# Sequence variants of a minibinder against a Chloroflexia glyoxalase

The target was a glyoxalase from Chloroflexia bacterium.

Target sequence: MAALRLQHASVPMISGGNEKGRHFYGETLGLTEITPPEVLGTERFVWYTIGDSGDEIHLYTDDRGANSPGQHICIQVDDPVAVRQTLETRGYETSDTDAIPNRPRFFTHDPFGNRVEISAILGPYAWTGLAVAPRPGPGVRPWRRLPRK

Starting binder sequence: MSSDSDDDQPDLAYELVNRHGNTVLLLVGIRFPDEPDEIHYYHVVIRNGDLRAYKITKKQRLLPISDEEYEIIARYLEEEGFTIIR

The predicted pose of the binder on its target:
């Protein structure tokens, strides 16, 4: 038997918070909303997919409040600088954190107080970290001189 | 193929990190002629021909790049076959 992937994360929201959740996850982060299964009812949930991976985020109504501060999801993005600027322009605070090789990243909070990590992934966790090491291989182009224009 | 007459020009390489829809993520390395033992790394995003690039610091922060850096990266990637709309 084998685990295959993390299929979804569940994130609490307050009663009546569906539109605040949509503003953060849908409009600001650009996640695609999907319809929860009819059997679950739709008023308690707002569900998203991330890109074309099929990974999901499920907002569910839970008035007990946000997850503990040590608990968070991480959303991989292509351009964390642009995402950070958009979040801040729309009134969401962001904060820096400890560096991890090849993981330029930051934290924010959704409108319910849940911590959310936003990170790009540039390559493996190697300390000098970048996969541009001069070696031949699929997807790696050898070093060449850029001639004068 | 570069020539020796271009000794004042940078060397570049890239690795394709990911393709996702119309977005291409690249790691680009540049060796400038005045710093031949140093590799400067860039996170590059091309989405629908729009190129954005950030310099990656040794502390893994992404910083804006200069217009000269942008031109070097954009010219290089166009020659490598990427479509870039300026």
């Amino acid at each position: 038997m084998a685990a295959l992937r993390l299929q979804h994360a569940s994130v609490p929201m307050i009663s009546g918070g569906n539109e605040k959740g949509r503003h953060f996850y849908g409009e600001t982060l650009g996640l695609t909303e999907i319809t929860p299964p009819e059997v679950l009812g739709t008023e308690r949930f707002v569900w998203y997919t991330i890109g074309d991976s099929g990974d999901e985020i499920h907002l569910y109504t839970d008035d007990r409040g946000a997850n503990s501060p040590g608990q968070h999801i991480c959303i991989q993005v292509d351009d964390p600088v642009a995402v950070r600027q958009t979040l801040e322009t729309r009134g969401y605070e962001t904060s820096d954190t400890d560096a991890i090789p090849n993981r330029p990243r930051f934290f924010t909070h959704d409108p319910f107080g849940n911590r959310v990590e936003i990170s790009a992934i540039l390559g493996p966790y190697a300390w000098t970290g970048l996969a541009v090491a001069p070696r031949p291989g699929p997807g790696v182009r050898p070093w060449r001189r850029l001639p004068r224009k | 193929m570069s020539s020796d007459s271009d000794d004042d020009q940078p060397d570049l390489a890239y690795e394709l990190v990911n393709r996702h829809g119309n977005t291409v993520l690249l790691l680009v390395g540049i060796r400038f002629p005045d710093e031949p033992d140093e590799i400067h790394y860039y996170h590059v995003v091309i989405r629908n021909g729009d190129l954005r690039a950030y310099k990656i610091t040794k502390k893994q922060r992404l910083l804006p790049i200069s217009d000269e850096e942008y031109e070097i990266i954009a010219r290089y990637l166009e020659e490598e076959g990427f479509t870039i709309i300026r």

Binding was never measured; all structures and outcomes described here are computed predictions.

## Trial 1: S2D

Against the starting design, the first incumbent, S2D was predicted to tie on binding. S2, in the binder's N-terminal loop, only grazed target R145, and aspartate made no steady contact despite its complementary charge. The edit was not kept.

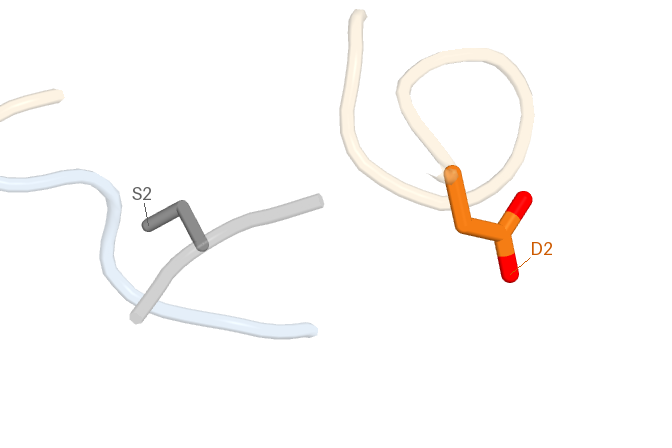
S2D, with the old binder overlaid on the new pose, the old side chain gray and the new orange; target residues, blue in other close-ups, are too distant to appear. In every panel, a dashed line is a polar contact in that particular model; only those that persist from model to model count as bonds in the text.

## Trial 2: Y41A

With Y41A, binding was expected to be comparable. Removing the ring from strand 3 cost its packing against target L130, and binder H20 stopped packing against target D52. Both contacts appeared dispensable in this background. Y41 was retained.

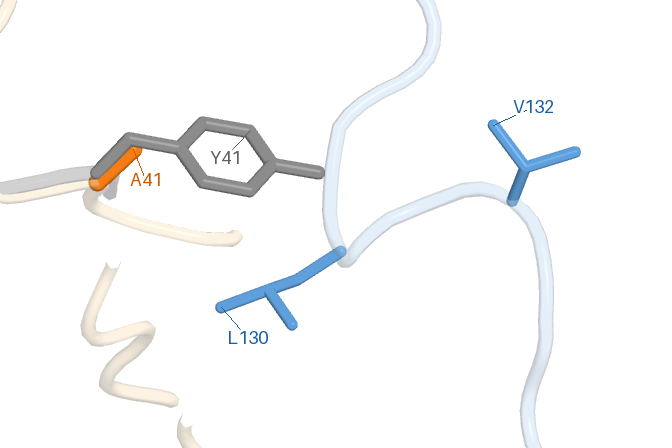
Y41A with target L130 and V132.

## Trial 3: V45Q

The V45Q binder was a weaker predicted hit than the incumbent. V45, on strand 3, had rested against target D78, whereas glutamine only brushed D78 and D79. Binder T23 also lost contact with target D78, and binder Y54 lost its hydrogen bond to target D79. A flexible polar side chain may support this patch less well than a branched hydrophobic one. The edit was dropped.

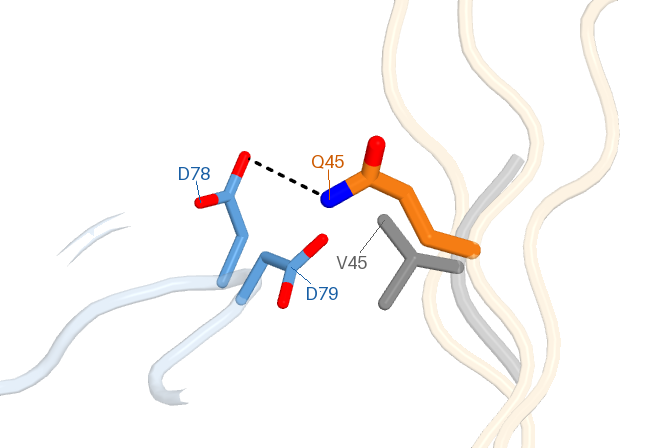
V45Q with target D78 and D79.

## Trial 4: L25K

Once L25K was introduced, the modelled interaction weakened. On strand 2, lysine replaced leucine's packing against target D78 with a salt bridge. However, binder H43 lost its hydrogen bond to the D78 backbone, and binder H20 and T23 lost packing contacts. The charge pair apparently did not repay the disturbance around it, and L25 stayed.

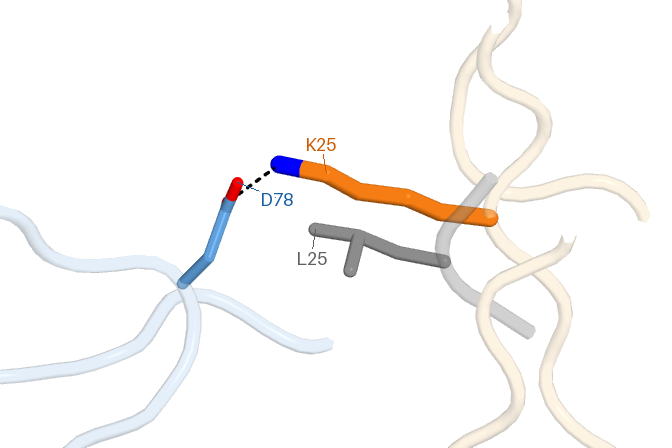
L25K with target D78.

## Trial 5: D6Y+Y14F+V45I

D6Y+Y14F+V45I seemed to help predicted binding. In the N-terminal loop, Y6 kept the backbone hydrogen bond to target R145 and packed against that residue instead of P147. On strand 1, F14 preserved tyrosine's backbone pairing and packing with target R141. The larger I45 reached target D79 as well as D78. Binder G21 gained a hydrogen bond to target D52, while binder H20 and T23 lost packing.

Broader packing at position 45 was a plausible contributor, but no variant isolated it. The triple variant became the incumbent.

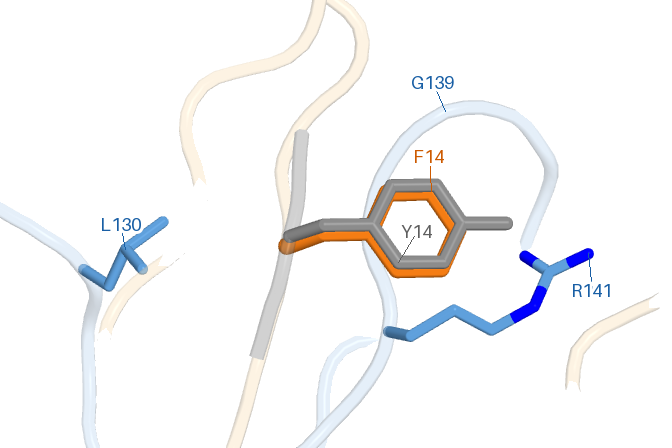
Y14F with target L130, G139 and R141.

## Trial 6: L25V+I30L+I56E

Against the incumbent, L25V+I30L+I56E was predicted to lose on binding by a wide margin. The strand 2 contacts changed little: V25 still met target D78, and L30 still skimmed target W143. On strand 4, I56 had packed against target L122, whereas glutamate lay against W127. Binder Y6, D8 and D11 also lost contacts with target R145 or R148.

Placing a charge beside a hydrophobic leucine may have been costly, although the three effects could not be separated. None of the edits was kept.

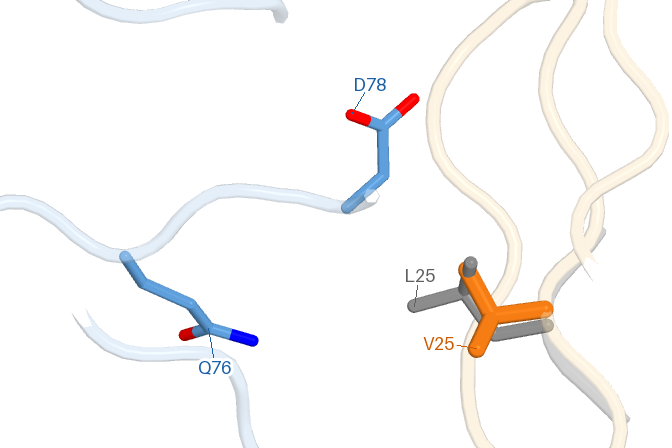
L25V with target Q76 and D78.

## Trial 7: Y6D

With the reversion Y6D, binding was expected to be comparable. Aspartate kept the backbone hydrogen bond to target R145, packed against P147 and hydrogen-bonded to the R148 backbone. This suggested that the gain in trial 5 came mainly from Y14F, V45I or both. The incumbent retained Y6.

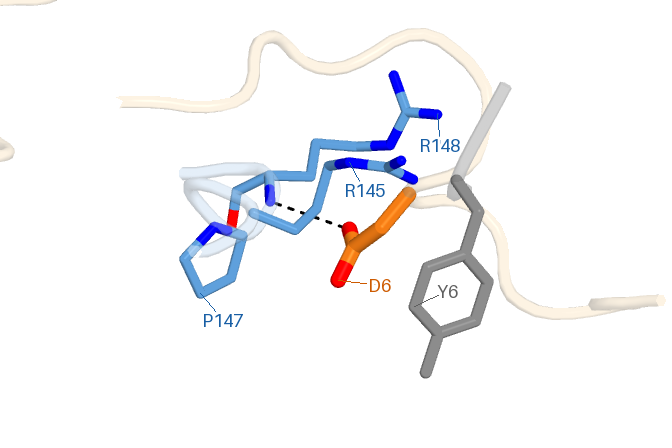
Y6D with target R145, P147 and R148.

## Trial 8: F14P+V17I+G29K

The F14P+V17I+G29K binder was predicted to be a comparable hit. Proline, which has no amide hydrogen, lost the backbone pairing with target R141 but still packed against it. Further along strand 1, I17 lost valine's contact with target L122, while K29 on strand 2 settled against target W143. Binder E79 gained a backbone hydrogen bond to target R144, and binder R47 lost its salt bridge to target D78. Gains and losses may have cancelled; the incumbent stood.

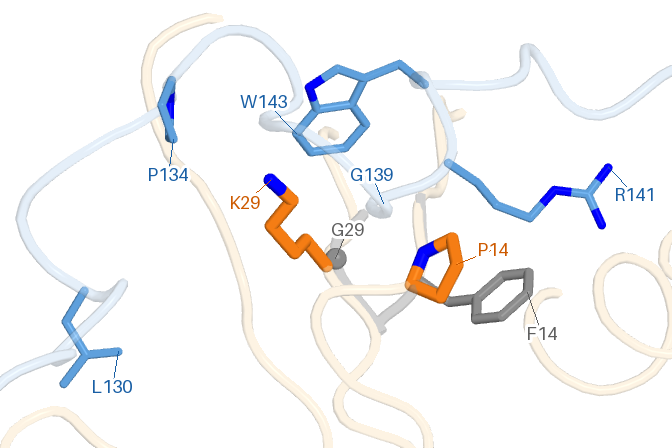
F14P+G29K with target L130, P134, G139, R141 and W143.

## Trial 9: I72V

After I72V, the modelled interaction persisted at about the same strength. Both side chains packed from the binder's helix against target L146, so isoleucine's extra carbon appeared unnecessary. The edit was not adopted.

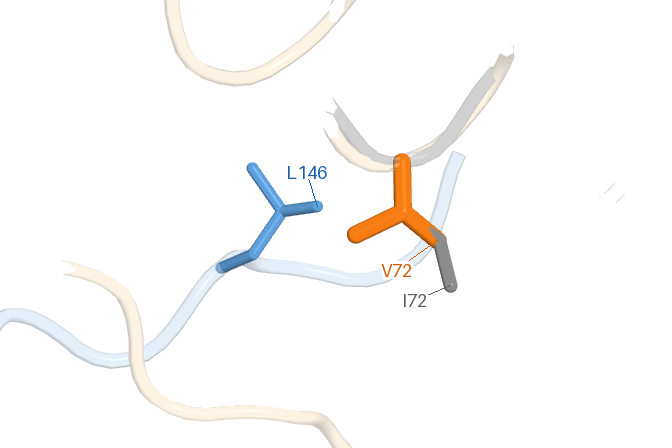
I72V with target L146.

## Trial 10: E79P

E79P seemed not to matter for predicted binding. It removed a salt bridge from the binder's helix to target R144, and binder Q9 lost contact with target P147. Although proline usually disturbs helices, it was tolerated, perhaps because binder E80 could also pair with R144. E79 stayed.

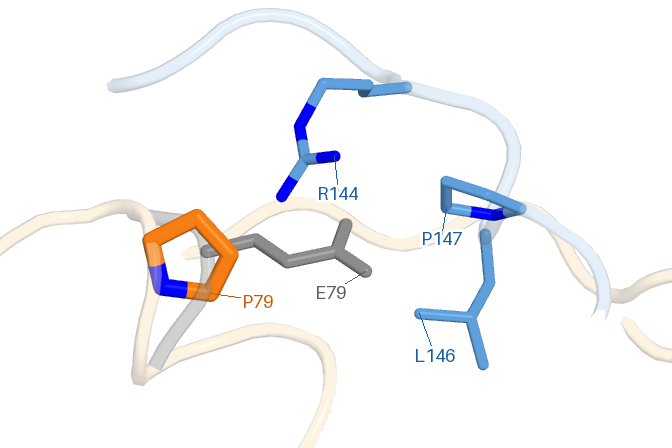
E79P with target R144, L146 and P147.

## Trial 11: E15L+L25I+Y41F

Against the incumbent, E15L+L25I+Y41F gave a predicted tie on binding. L15, on strand 1, had no steady target contact, and I25 maintained the packing against target D78. In the incumbent, Y41 had touched target W127, G129 and L130; phenylalanine kept only G129. The pose shifted, binder H43 reached target P80, and binder D8 and Q9 lost contacts with the target's C-terminal tail. The combination was set aside.

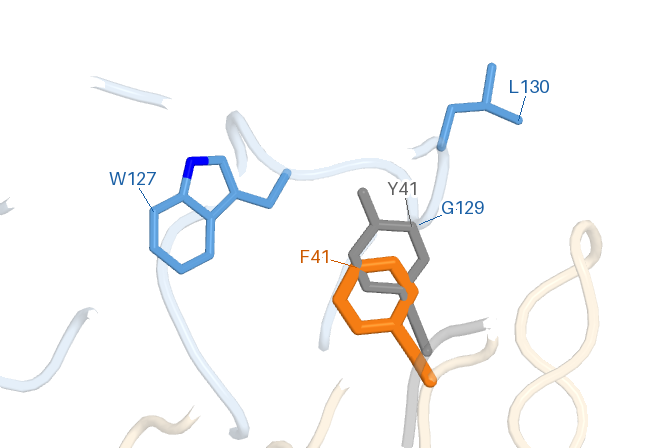
Y41F with target W127, G129 and L130.

## Trial 12: E79D

With E79D, binding was expected to be similar. The shorter acid preserved the salt bridge to target R144, and binder Y76 gained packing against target L146. As with proline, the result suggested that this helix position was permissive. The incumbent was unchanged.

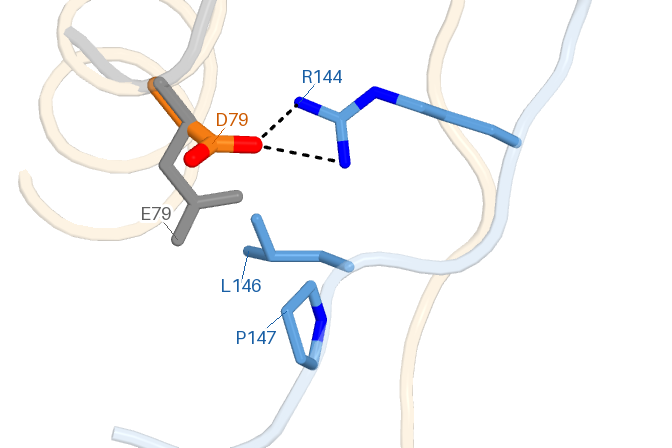
E79D with target R144, L146 and P147.

## Trial 13: E15L

The binder with E15L alone was a stronger predicted hit and became the incumbent. Glutamate had only grazed target L130, G139 and V140, and leucine had no steady partner. Binder Y76 gained a hydrogen bond to the backbone of target R144 and packing against L146, while binder P10, D11 and L12 lost contacts with the tail.

These contacts did not readily explain the gain, though removing a charge from nonpolar surroundings may have helped. In trial 11, L25I, Y41F or both had presumably offset the benefit.

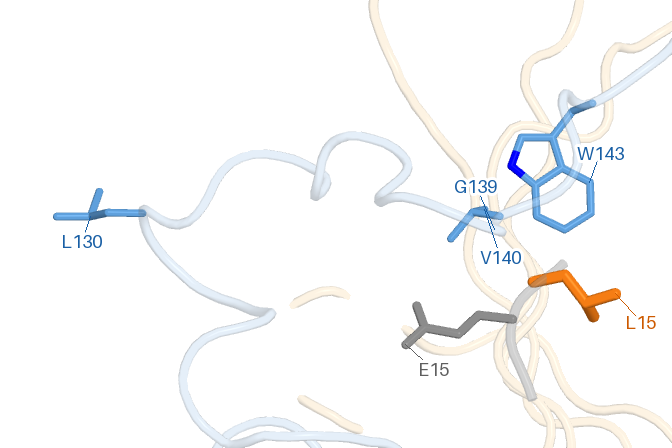
E15L with target L130, G139, V140 and W143.

## Trial 14: F14T+L16F+N18E

Once F14T+L16F+N18E was introduced, the modelled interaction strengthened. All three edits lay on strand 1. In the latest incumbent, F14 had rested against target W127 and P134; threonine, which favors strands, restored backbone pairing and packing with target R141. L16 had merely skimmed target L122 and G123, whereas the broad phenylalanine ring packed against both and P124. E18 hydrogen-bonded to target Q76, where the shorter asparagine had lacked a partner.

Binder P10 regained its backbone pairing with target L146, while binder Y76 lost its recently acquired contacts. No single edit could be credited, and all three were carried forward.

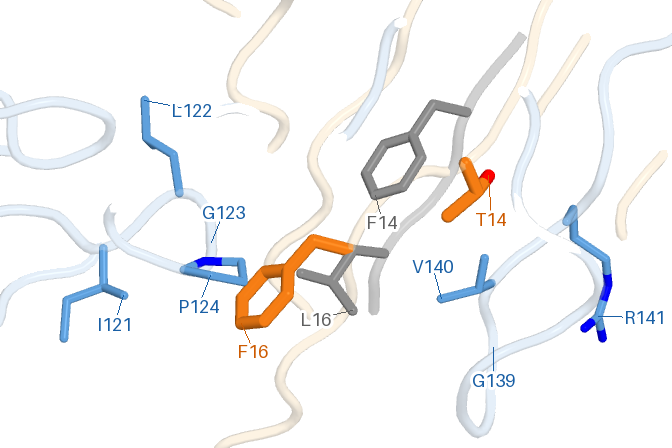
F14T+L16F with target L122, G123, P124 and R141 among the surrounding residues.

## Trial 15: I56V

Against the incumbent, I56V was predicted to win on binding. Valine packed from strand 4 against target L122 as isoleucine had, so the contacts did not explain the improvement. The smaller hydrophobic side chain may have fitted more comfortably. The edit was kept.

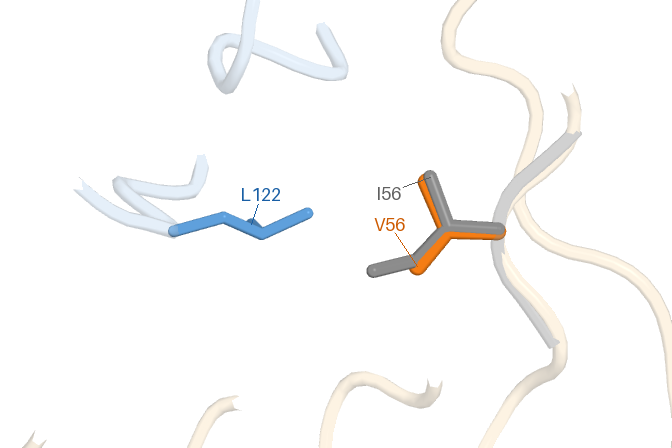
I56V with target L122.

## Trial 16: D11G

D11G seemed to make little difference to predicted binding. At the start of strand 1, D11 had packed against target W143, R144 and R145 and formed a salt bridge with R145. Glycine only brushed these residues, and binder Q9 lost its packing against R145. Neighboring backbone pairing may have sufficed to hold the tail. D11 was retained.

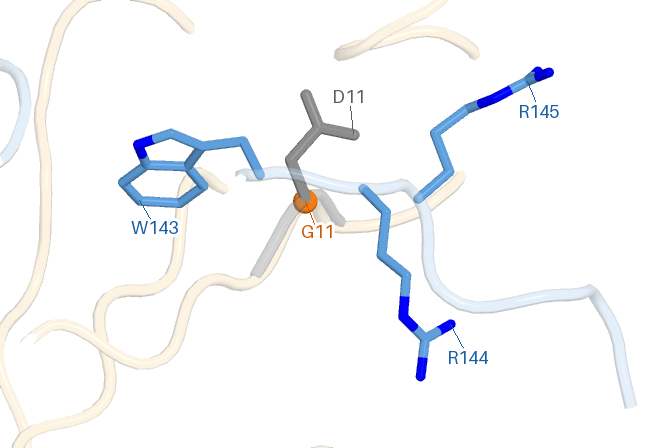
D11G with target W143, R144 and R145.

## Final design: D6Y+Y14T+E15L+L16F+N18E+V45I+I56V

The incumbent from trial 15 was the best design overall. It ranked far above the start in predicted binding, with a confidently modelled interface.

Final binder sequence: MSSDSYDDQPDLATLFVERHGNTVLLLVGIRFPDEPDEIHYYHVIIRNGDLRAYKVTKKQRLLPISDEEYEIIARYLEEEGFTIIR

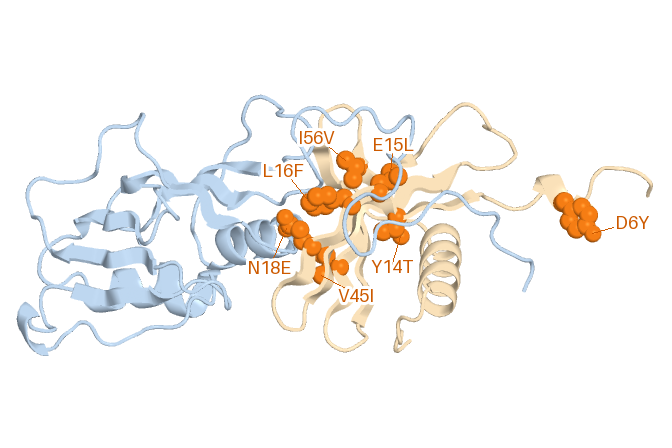
The final complex, with the target pale blue, the binder pale orange and side chains that differ from the start as orange spheres.

## What the predictions favored

The favored design held the target's C-terminal tail by backbone pairing, from binder P10, L12 and T14 to target L146, R144 and R141, respectively. Acidic binder residues met the tail's arginines, although the salt bridges from positions 11 and 79 were individually dispensable. Positions 2, 6, 41 and 72 also tolerated the single edits tried.

On the body of the target, the predictions favored hydrophobic side chains of suitable size. Target L122 was surrounded by binder F16, L27, H43 and V56, with valine preferred to isoleucine at 56. Leucine was preferred to glutamate at binder position 15 and lay against target W127 in the final model. Binder T14, F16 and E18 were favored as a set.

Even the acidic target pair D78 and D79 was best served by nonpolar packing from binder L25 and I45, with polar contacts supplied by binder H43, R52 and Y54. The predictions argued against lysine at 25, glutamine at 45 and, less certainly because it was never tested alone, glutamate at 56.